# Fitting a nanobody to a DOT1 domain

How does a binder grip a surface made mostly of loops, where acidic side chains and exposed backbone lie beside hydrophobic ones? It has to cover the greasy parts while replacing the hydrogen bonds that polar groups would make with water. Here the target is a DOT1 domain-containing protein from Myxococcota, and the binder is a nanobody.

Target sequence: MDGKPVASAPGSRPGSPERPPADDSLQLRVRRARADIESGALRGDALLQFLLSVPTSERDGWVDALLGFDEPPPDIEDLPRGAVPYLPCGVDEILAMVAEVPLRRDDTFVDLGSGLGRVAILAHLLSGARAQGVEIQEPLVHRARACCAELALPLVSFVHANAADIELDGSVFFLYSPFNGEMLSAVLRRLEDVARRRPIVVCAVDFELHGVPWLRERKTPKVSLTLYDSCVPGVPLR

Starting nanobody: QVQLVETGGGLVQPGGSLRLSCTASGFTFGKHIITWYRQAPGKQRELVAVIASSGGRTNYTDSVRGRFTISRDNTKNMVYLQMNSLKPEDTAVYYCNVNFRNSWGQGTQVTVSS

Co-folded model of the target and the binder:
């Protein structure tokens, strides 16, 4: 029954506050931040400054607490990445992506392989852009939708689907998952169809796209993040 | 061409420590997730640890959590696996790999026996 005073390894359930100011401060800040997100007060630059006030090494855990994702999904052996321990996209990569695209309020942001929804939710909260996550695992979609309902985020949605099998539409597409082979090729073919109708940006974290003639690489100050602008003849550049 | 070369294995008593190294070439190392895998005799290869391209985020399979530490030096194109509190069940050939390519080196043998 120990509400461990130190904000240390057990991030899944901050214990009952006994004496430690850090645990009380964190819980209070998280509750306040959730209320401010629900009301619409903590968005855009305000949210950015708040996140920057959190030490870098704690930023991912703090966001997971904020979104209710501090109990990660169990490892699933049957997925293409099933043997890989869960490793979500880092908050700092998301901050860089929002800044470097730049992601604007009139964009439609699509996270391909959205998991619990960290990327799509933060992209919306930081930019105001409509956001959609596409996720093949139905339990993850349910948790992401519940988070959005609790935080009153009607412009963030999640689709239970294989990204290779649906029509895609949007202006900025995000890839963090290292799915490859036929699935990546199928996704790229669908994104090319979108690019033929409008300019798009493809964001890649922790991997690179090669041999895609309708994309032009754009480097960013964040080494882990590479952007790609579509360049299709007859379509204006973004 | 993509190359990943593992070193640092050896024979150690239970409770001991080893540090494995992986030298990578032939791709843009600093932009990719790197993983350590292991394969024990008669078993399938299993994932041990994963590290994001920046080195700031890591994760581990449950059986090694708290005992193993993955790290990387992007200026040297190297990934490391510090293995502490070694147990006989850690005996395996260890491999590093880049997740988007199915490129396997020879690996390095770790043997933990009393």
């Amino acid at each position: 029954m120990d509400g461990k005073p130190v904000a240390s390894a057990p991030g899944s359930r901050p214990g009952s506050p006994e004496r430690p100011p850090a645990d009380d401060s964190l819980q209070l800040r998280v509750r306040r931040a959730r209320a401010d997100i629900e009301s619409g007060a903590l968005r855009g630059d305000a949210l950015l400054q708040f996140l920057l006030s959190v030490p870098t090494s704690e930023r991912d855990g703090w966001v997971d607490a904020l979104l209710g994702f501090d109990e990660p999904p169990p490892d699933i052996e049957d997925l293409p990445r099933g043997a890989v321990p869960y490793l979500p996209c880092g908050v700092d990569e998301i901050l860089a992506m929002v800044a470097e695209v730049p992601l604007r309020r009139d964009d439609t942001f699509v996270d391909l392989g959205s998991g619990l929804g960290r990327v799509a939710i933060l992209a919306h909260l930081l930019s105001g852009a409509r956001a959609q996550g596409v996720e093949i695992q139905e339990p993850l979609v349910h948790r992401a939708r519940a988070c959005c309902a609790e935080l009153a985020l009607p412009l963030v949605s999640f689709v239970h689907a294989n990204a290779a099998d649906i029509e895609l539409d949007g202006s900025v597409f995000f890839l963090y998952s290292p799915f490859n082979g036929e699935m990546l090729s199928a996704v790229l073919r669908r994104l090319e169809d979108v690019a033929r109708r409008r300019p798009i940006v493809v964001c890649a974290v922790d991997f690179e796209l090669h041999g895609v003639p309708w994309l032009r690489e754009r480097k960013t100050p964040k080494v882990s993040l590479t952007l790609y602008d579509s360049c299709v003849p007859g379509v204006p550049l973004r | 061409q993509v190359q990943l070369v593992e070193t640092g294995g050896g024979l150690v008593q239970p409770g001991g420590s080893l540090r494995l190294s992986c030298t990578a070439s032939g791709f843009t190392f600093g932009k990719h997730i790197i993983t350590w895998y292991r394969q024990a005799p008669g078993k399938q290869r299993e994932l041990v640890a994963v590290i994001a391209s920046s080195g700031g985020r890591t994760n581990y399979t449950d059986s090694v959590r708290g005992r193993f530490t993955i790290s990387r030096d992007n200026t040297k194109n190297m990934v490391y696996l510090q293995m502490n509190s070694l147990k006989p069940e850690d005996t395996a050939v260890y491999y590093c790999n880049v997740n988007f390519r199915n490129s396997w080196g020879q690996g390095t043998q770790v043997t933990v026996s009393s």

Every structure and outcome below is a computer model's prediction, not a laboratory measurement. Numbering runs sequentially along each chain and follows no antibody scheme. Edits are always in the binder, and each step is built on and compared with the best design so far.

## CDR1 and CDR3 around the target's F207

Problem 1. What follows from H32G in CDR1 together with F100Q in CDR3?

Solution. The pair is predicted to bind worse and is dropped. Both old rings rest on the target's F207, with H32 also against E208 and F100 against P178. Glycine only grazes the target's D206, while glutamine lies against V84. Uncovering F207 may cost more than a new salt bridge from binder K31 to target E208 repays.

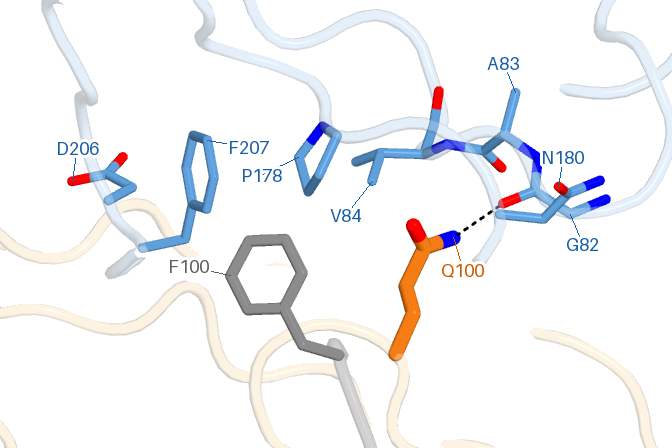
F100Q near target V84, P178 and F207, with the old side chain gray, the new one orange and target residues blue. Each close-up shows one of several predicted models, with close polar atoms joined by dashes; the text counts only contacts that most of the models share.

Problem 2. How does F100A fare alone?

Solution. It ranks higher and becomes the best design so far. Alanine gives up the target's P178 but still touches F207, and binder H32 gains a hydrogen bond to the backbone of target E208. The smaller side chain may let CDR1 settle more closely.

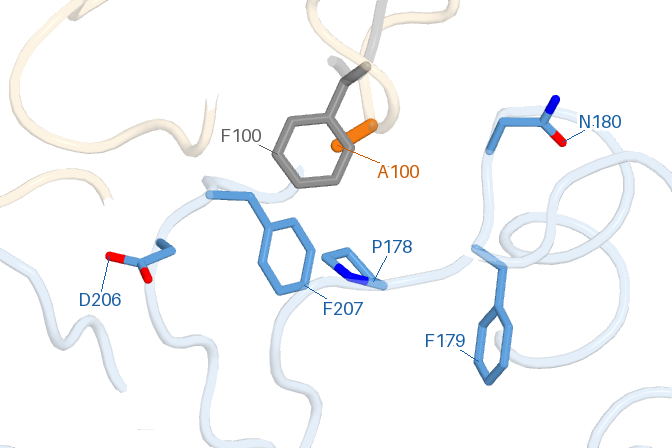
F100A beside target P178 and F207.

Problem 3. What does K31Y do in CDR1?

Solution. It is predicted to be severely damaging, so lysine stays. K31 pairs backbone to backbone with the target's F207, lies along E208 and V223, and hydrogen-bonds to T226 and the V223 backbone. With tyrosine, the model cannot place the binder reliably. A rigid ring probably cannot imitate a flexible chain ending in an amine.

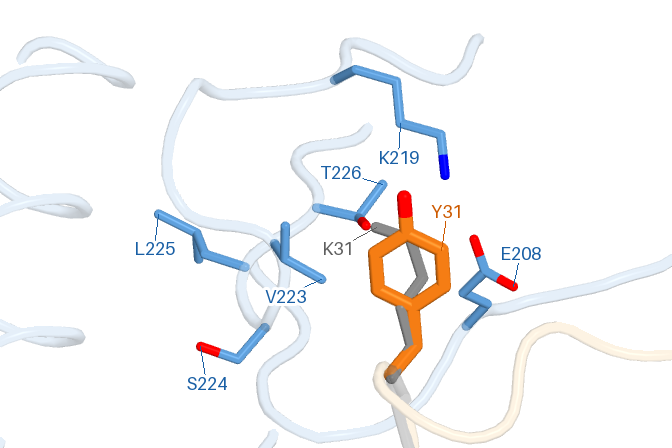
K31Y near target E208, V223 and T226.

Problem 4. What about H32K with N99G in CDR3?

Solution. This design ranks far lower and is discarded. It removes the histidine ring from the target's F207 and E208, and the asparagine from N180. No trustworthy binding arrangement emerges, so the blame cannot be divided.

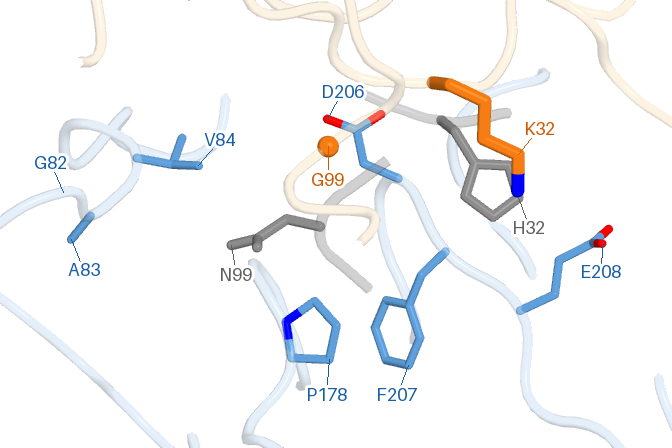
H32K and N99G near target P178, F207 and E208.

Problem 5. How does K31I perform with T58F in CDR2?

Solution. Predicted binding is worse, and neither edit is kept. Isoleucine preserves the backbone pairing and the packing on target E208 and V223, but cannot make lysine's side-chain hydrogen bonds. Binder T28 and H32 also lose their bonds to E208. Position 58 just brushes target L87 either way, which points to K31I as the likelier cause.

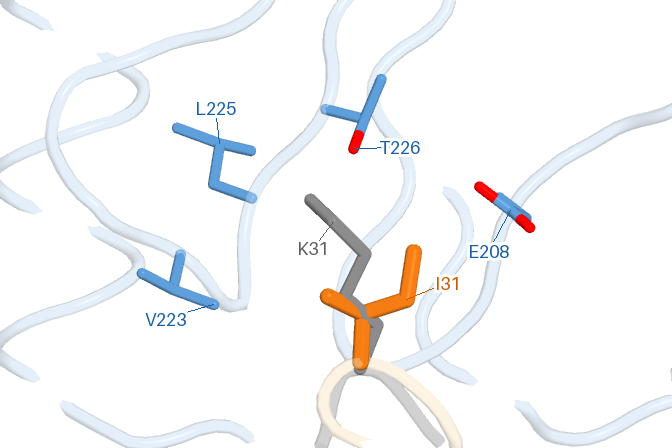
K31I near target E208, V223 and T226.

Problem 6. What is the effect of H32F?

Solution. It ranks lower, so histidine remains. Phenylalanine still covers the target's F207 and E208 but loses the hydrogen bond to the E208 backbone. Although framework L47 picks up a contact with target V84, the result suggests that the ring at 32 benefits from a polar group.

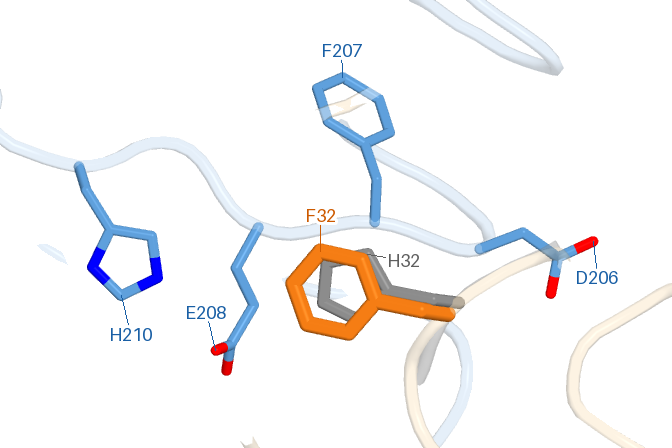
H32F against target F207 and E208.

## The surface around the target's D206, H210 and V223

Problem 7. What happens when H32Y joins A52S and S53A in CDR2?

Solution. The trio is predicted to be advantageous and is carried forward. Tyrosine keeps the ring packing and hydrogen-bonds to target E208 and H210. A53 loses serine's side-chain bond to target D206 but retains the backbone one, while position 52 remains marginal. Binder T28 loses its bond to E208. Tyrosine is a plausible source of the gain, though no variant isolates it.

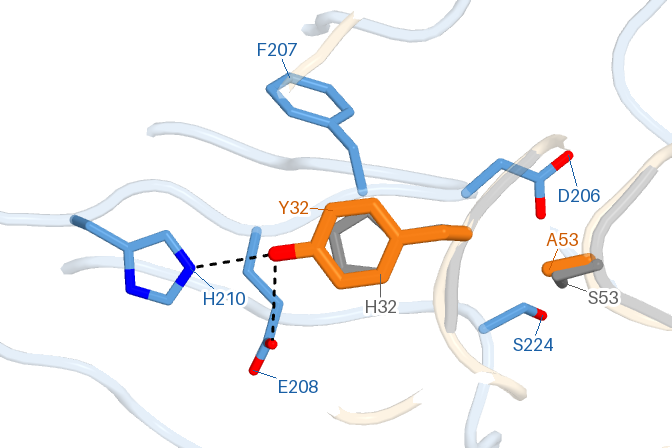
H32Y and S53A near target D206, F207, E208 and H210.

Problem 8. How do G30E in CDR1 and R101Q in CDR3 fare?

Solution. Together they are predicted to bind better, and both are kept. Glutamate packs against the target's V223, which glycine hardly reaches, while glutamine mostly withdraws from H210. The added packing may help, but either edit could be responsible.

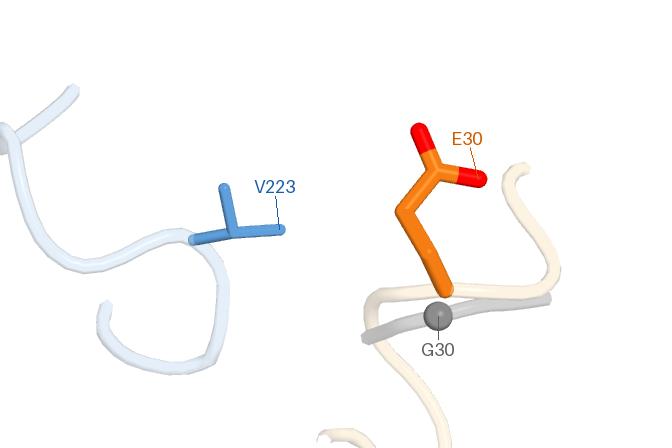
G30E beside target V223.

## CDR2 and CDR1 across the target's L87 and D206 loops

Problem 9. What does R57A do in CDR2?

Solution. It ranks far lower, and arginine stays. R57 forms salt bridges with target E93 and D206, hydrogen-bonds to the P88 backbone, and lies across C89 and G90. Alanine touches only L87. Binder K31 also trades its bonds to target V223 and T226 for a salt bridge with E208. Losing the link between these acidic residues, with little to replace it, seems to disturb the wider interface.

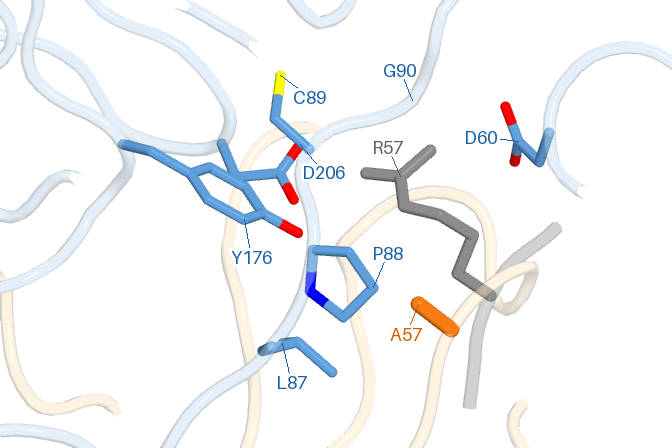
R57A near target L87, P88, C89, G90 and D206.

Problem 10. What comes of Y32R with N59D in CDR2?

Solution. The pair is predicted to be very damaging and is rejected. Arginine makes only glancing contact with target D206 and F207, losing tyrosine's packing and its bond to H210. D59 keeps the bond to the target's Y86 backbone. The binder shifts, breaking the backbone bonds from I33 and A53 to target D206 and the salt bridge from R57 to E93. The lost ring is a likely cause, though the new negative charge may contribute.

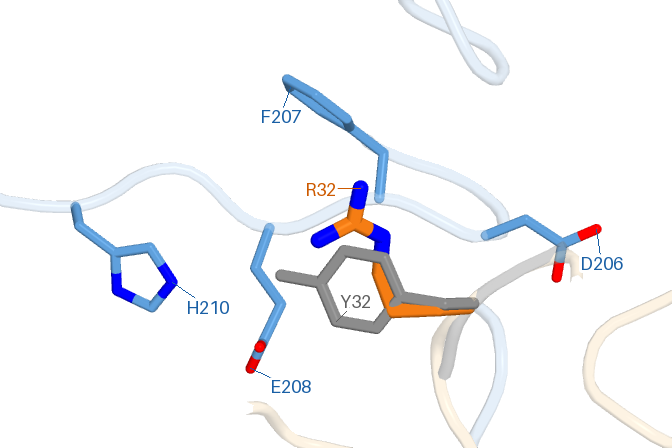
Y32R near target D206, F207, E208 and H210.

Problem 11. How does K31Q compare?

Solution. It is predicted to bind far worse, so lysine is retained. The model finds no dependable placement for the binder. Glutamine is polar, but shorter and uncharged, and apparently cannot replace lysine at target V223 and T226. The contacts do not explain why the isoleucine variant holds its place while this one does not.

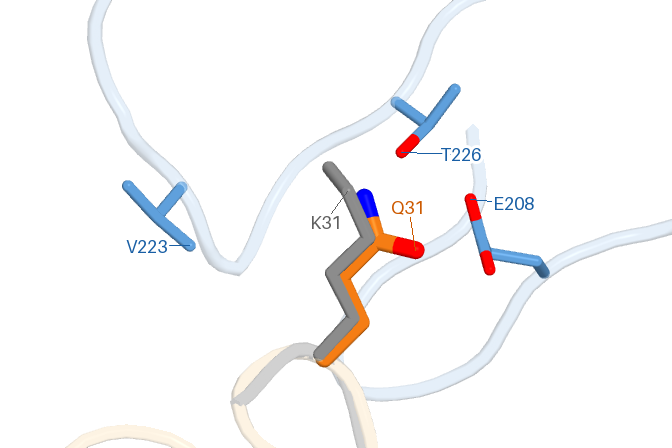
K31Q, laid onto the earlier design's pose, near target E208, V223 and T226.

Problem 12. What follows from Y32N, I33F and N99S together?

Solution. They rank lower and are set aside. Asparagine gives up tyrosine's packing and its bond to target H210. F33 keeps the backbone pairing with target D206 and packs against P178 and D206 instead of L87, while S99 gains a bond to the D206 backbone. These additions apparently fail to make up for the missing ring at 32.

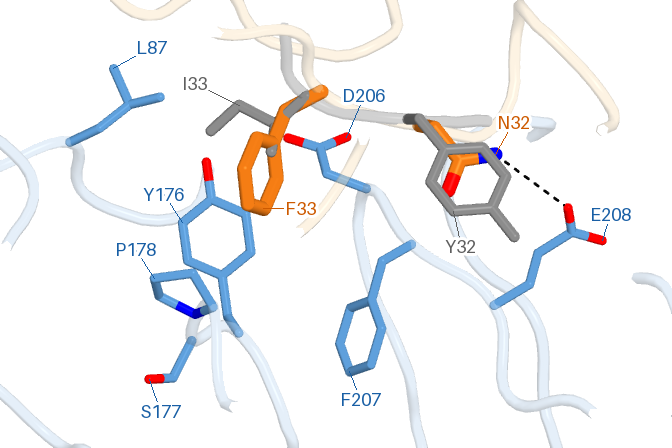
Y32N and I33F near target L87, P178, D206 and F207.

Problem 13. What about I33L in CDR1 with N102D in CDR3?

Solution. Binding is predicted to be better, making this the best design so far. Leucine preserves the backbone pairing with target D206 and moves its packing from L87 to D206. Position 102 has no lasting target contact before or after. Leucine's different branching may fit better, but an indirect effect of aspartate remains possible.

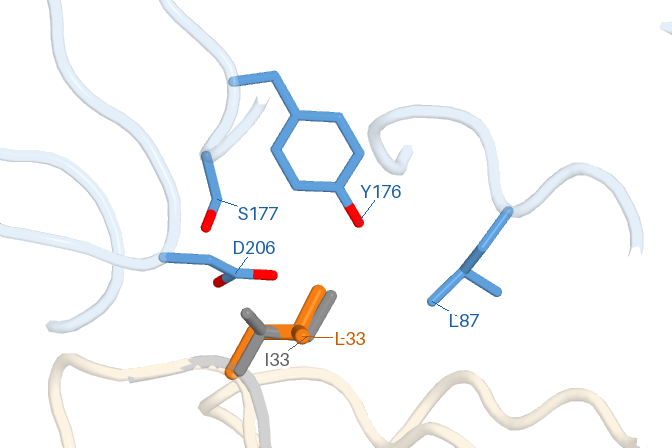
I33L between target L87 and D206.

Problem 14. How do T28H, R57N and N59W fare together?

Solution. They are predicted to be tolerated, ranking about level, and are not adopted. N57 touches target L87 but loses arginine's salt bridges and hydrogen bonds. H28 gains a bond to target E208. W59 exchanges the Y86 backbone bond for a bond to target D75 and packing on P85. Binder K31 releases T226, and V50 leaves L87. The new contacts may offset these losses, so R57 appears replaceable in some settings.

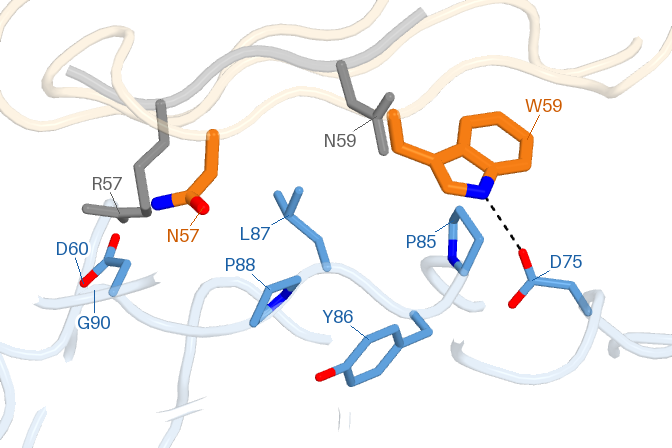
R57N and N59W near target D75, P85, Y86 and L87.

Problem 15. What does T58A change?

Solution. The ranking is essentially unchanged, and threonine stays. Both side chains only skim the target's L87, so this position probably contributes little.

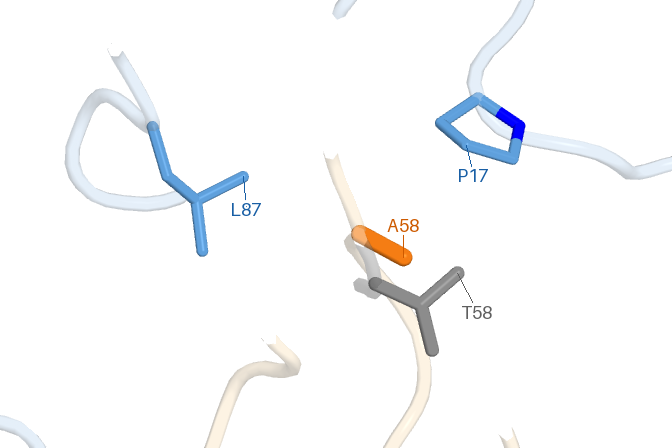
T58A near target L87.

## What this target wants

The best design overall comes from step 13 and carries G30E, H32Y, I33L, A52S, S53A, F100A, R101Q and N102D. It ranks far higher than the start, with a confidently predicted interface.

Final nanobody: QVQLVETGGGLVQPGGSLRLSCTASGFTFEKYLITWYRQAPGKQRELVAVISASGGRTNYTDSVRGRFTISRDNTKNMVYLQMNSLKPEDTAVYYCNVNAQDSWGQGTQVTVSS

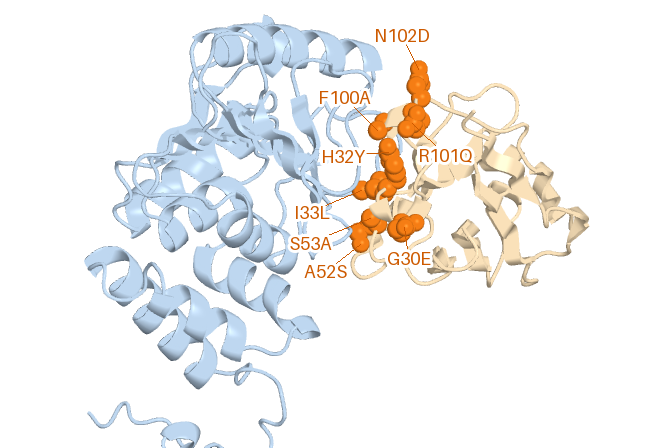
The final complex, with the target pale blue, the binder pale orange and side chains that differ from the start as orange spheres.

The predictions favor a CDR1 that pairs its backbone, at 31 and 33, with the target's F207 and D206. They favor lysine at 31, reaching target V223 and T226, and a ring that can hydrogen-bond at 32, such as tyrosine over F207, E208 and H210. Alanine ranks above phenylalanine at 100. Glutamate at 30 and leucine at 33 add packing, though each is supported only alongside another edit.

In CDR2, the predictions favor arginine at 57 bridging target E93 and D206, supported by hydrogen bonds from the backbone at 53 to D206 and from the side chain at 59 to the Y86 backbone. They argue against replacing K31, removing the ring or its polar group at 32, and shortening R57 without compensating contacts.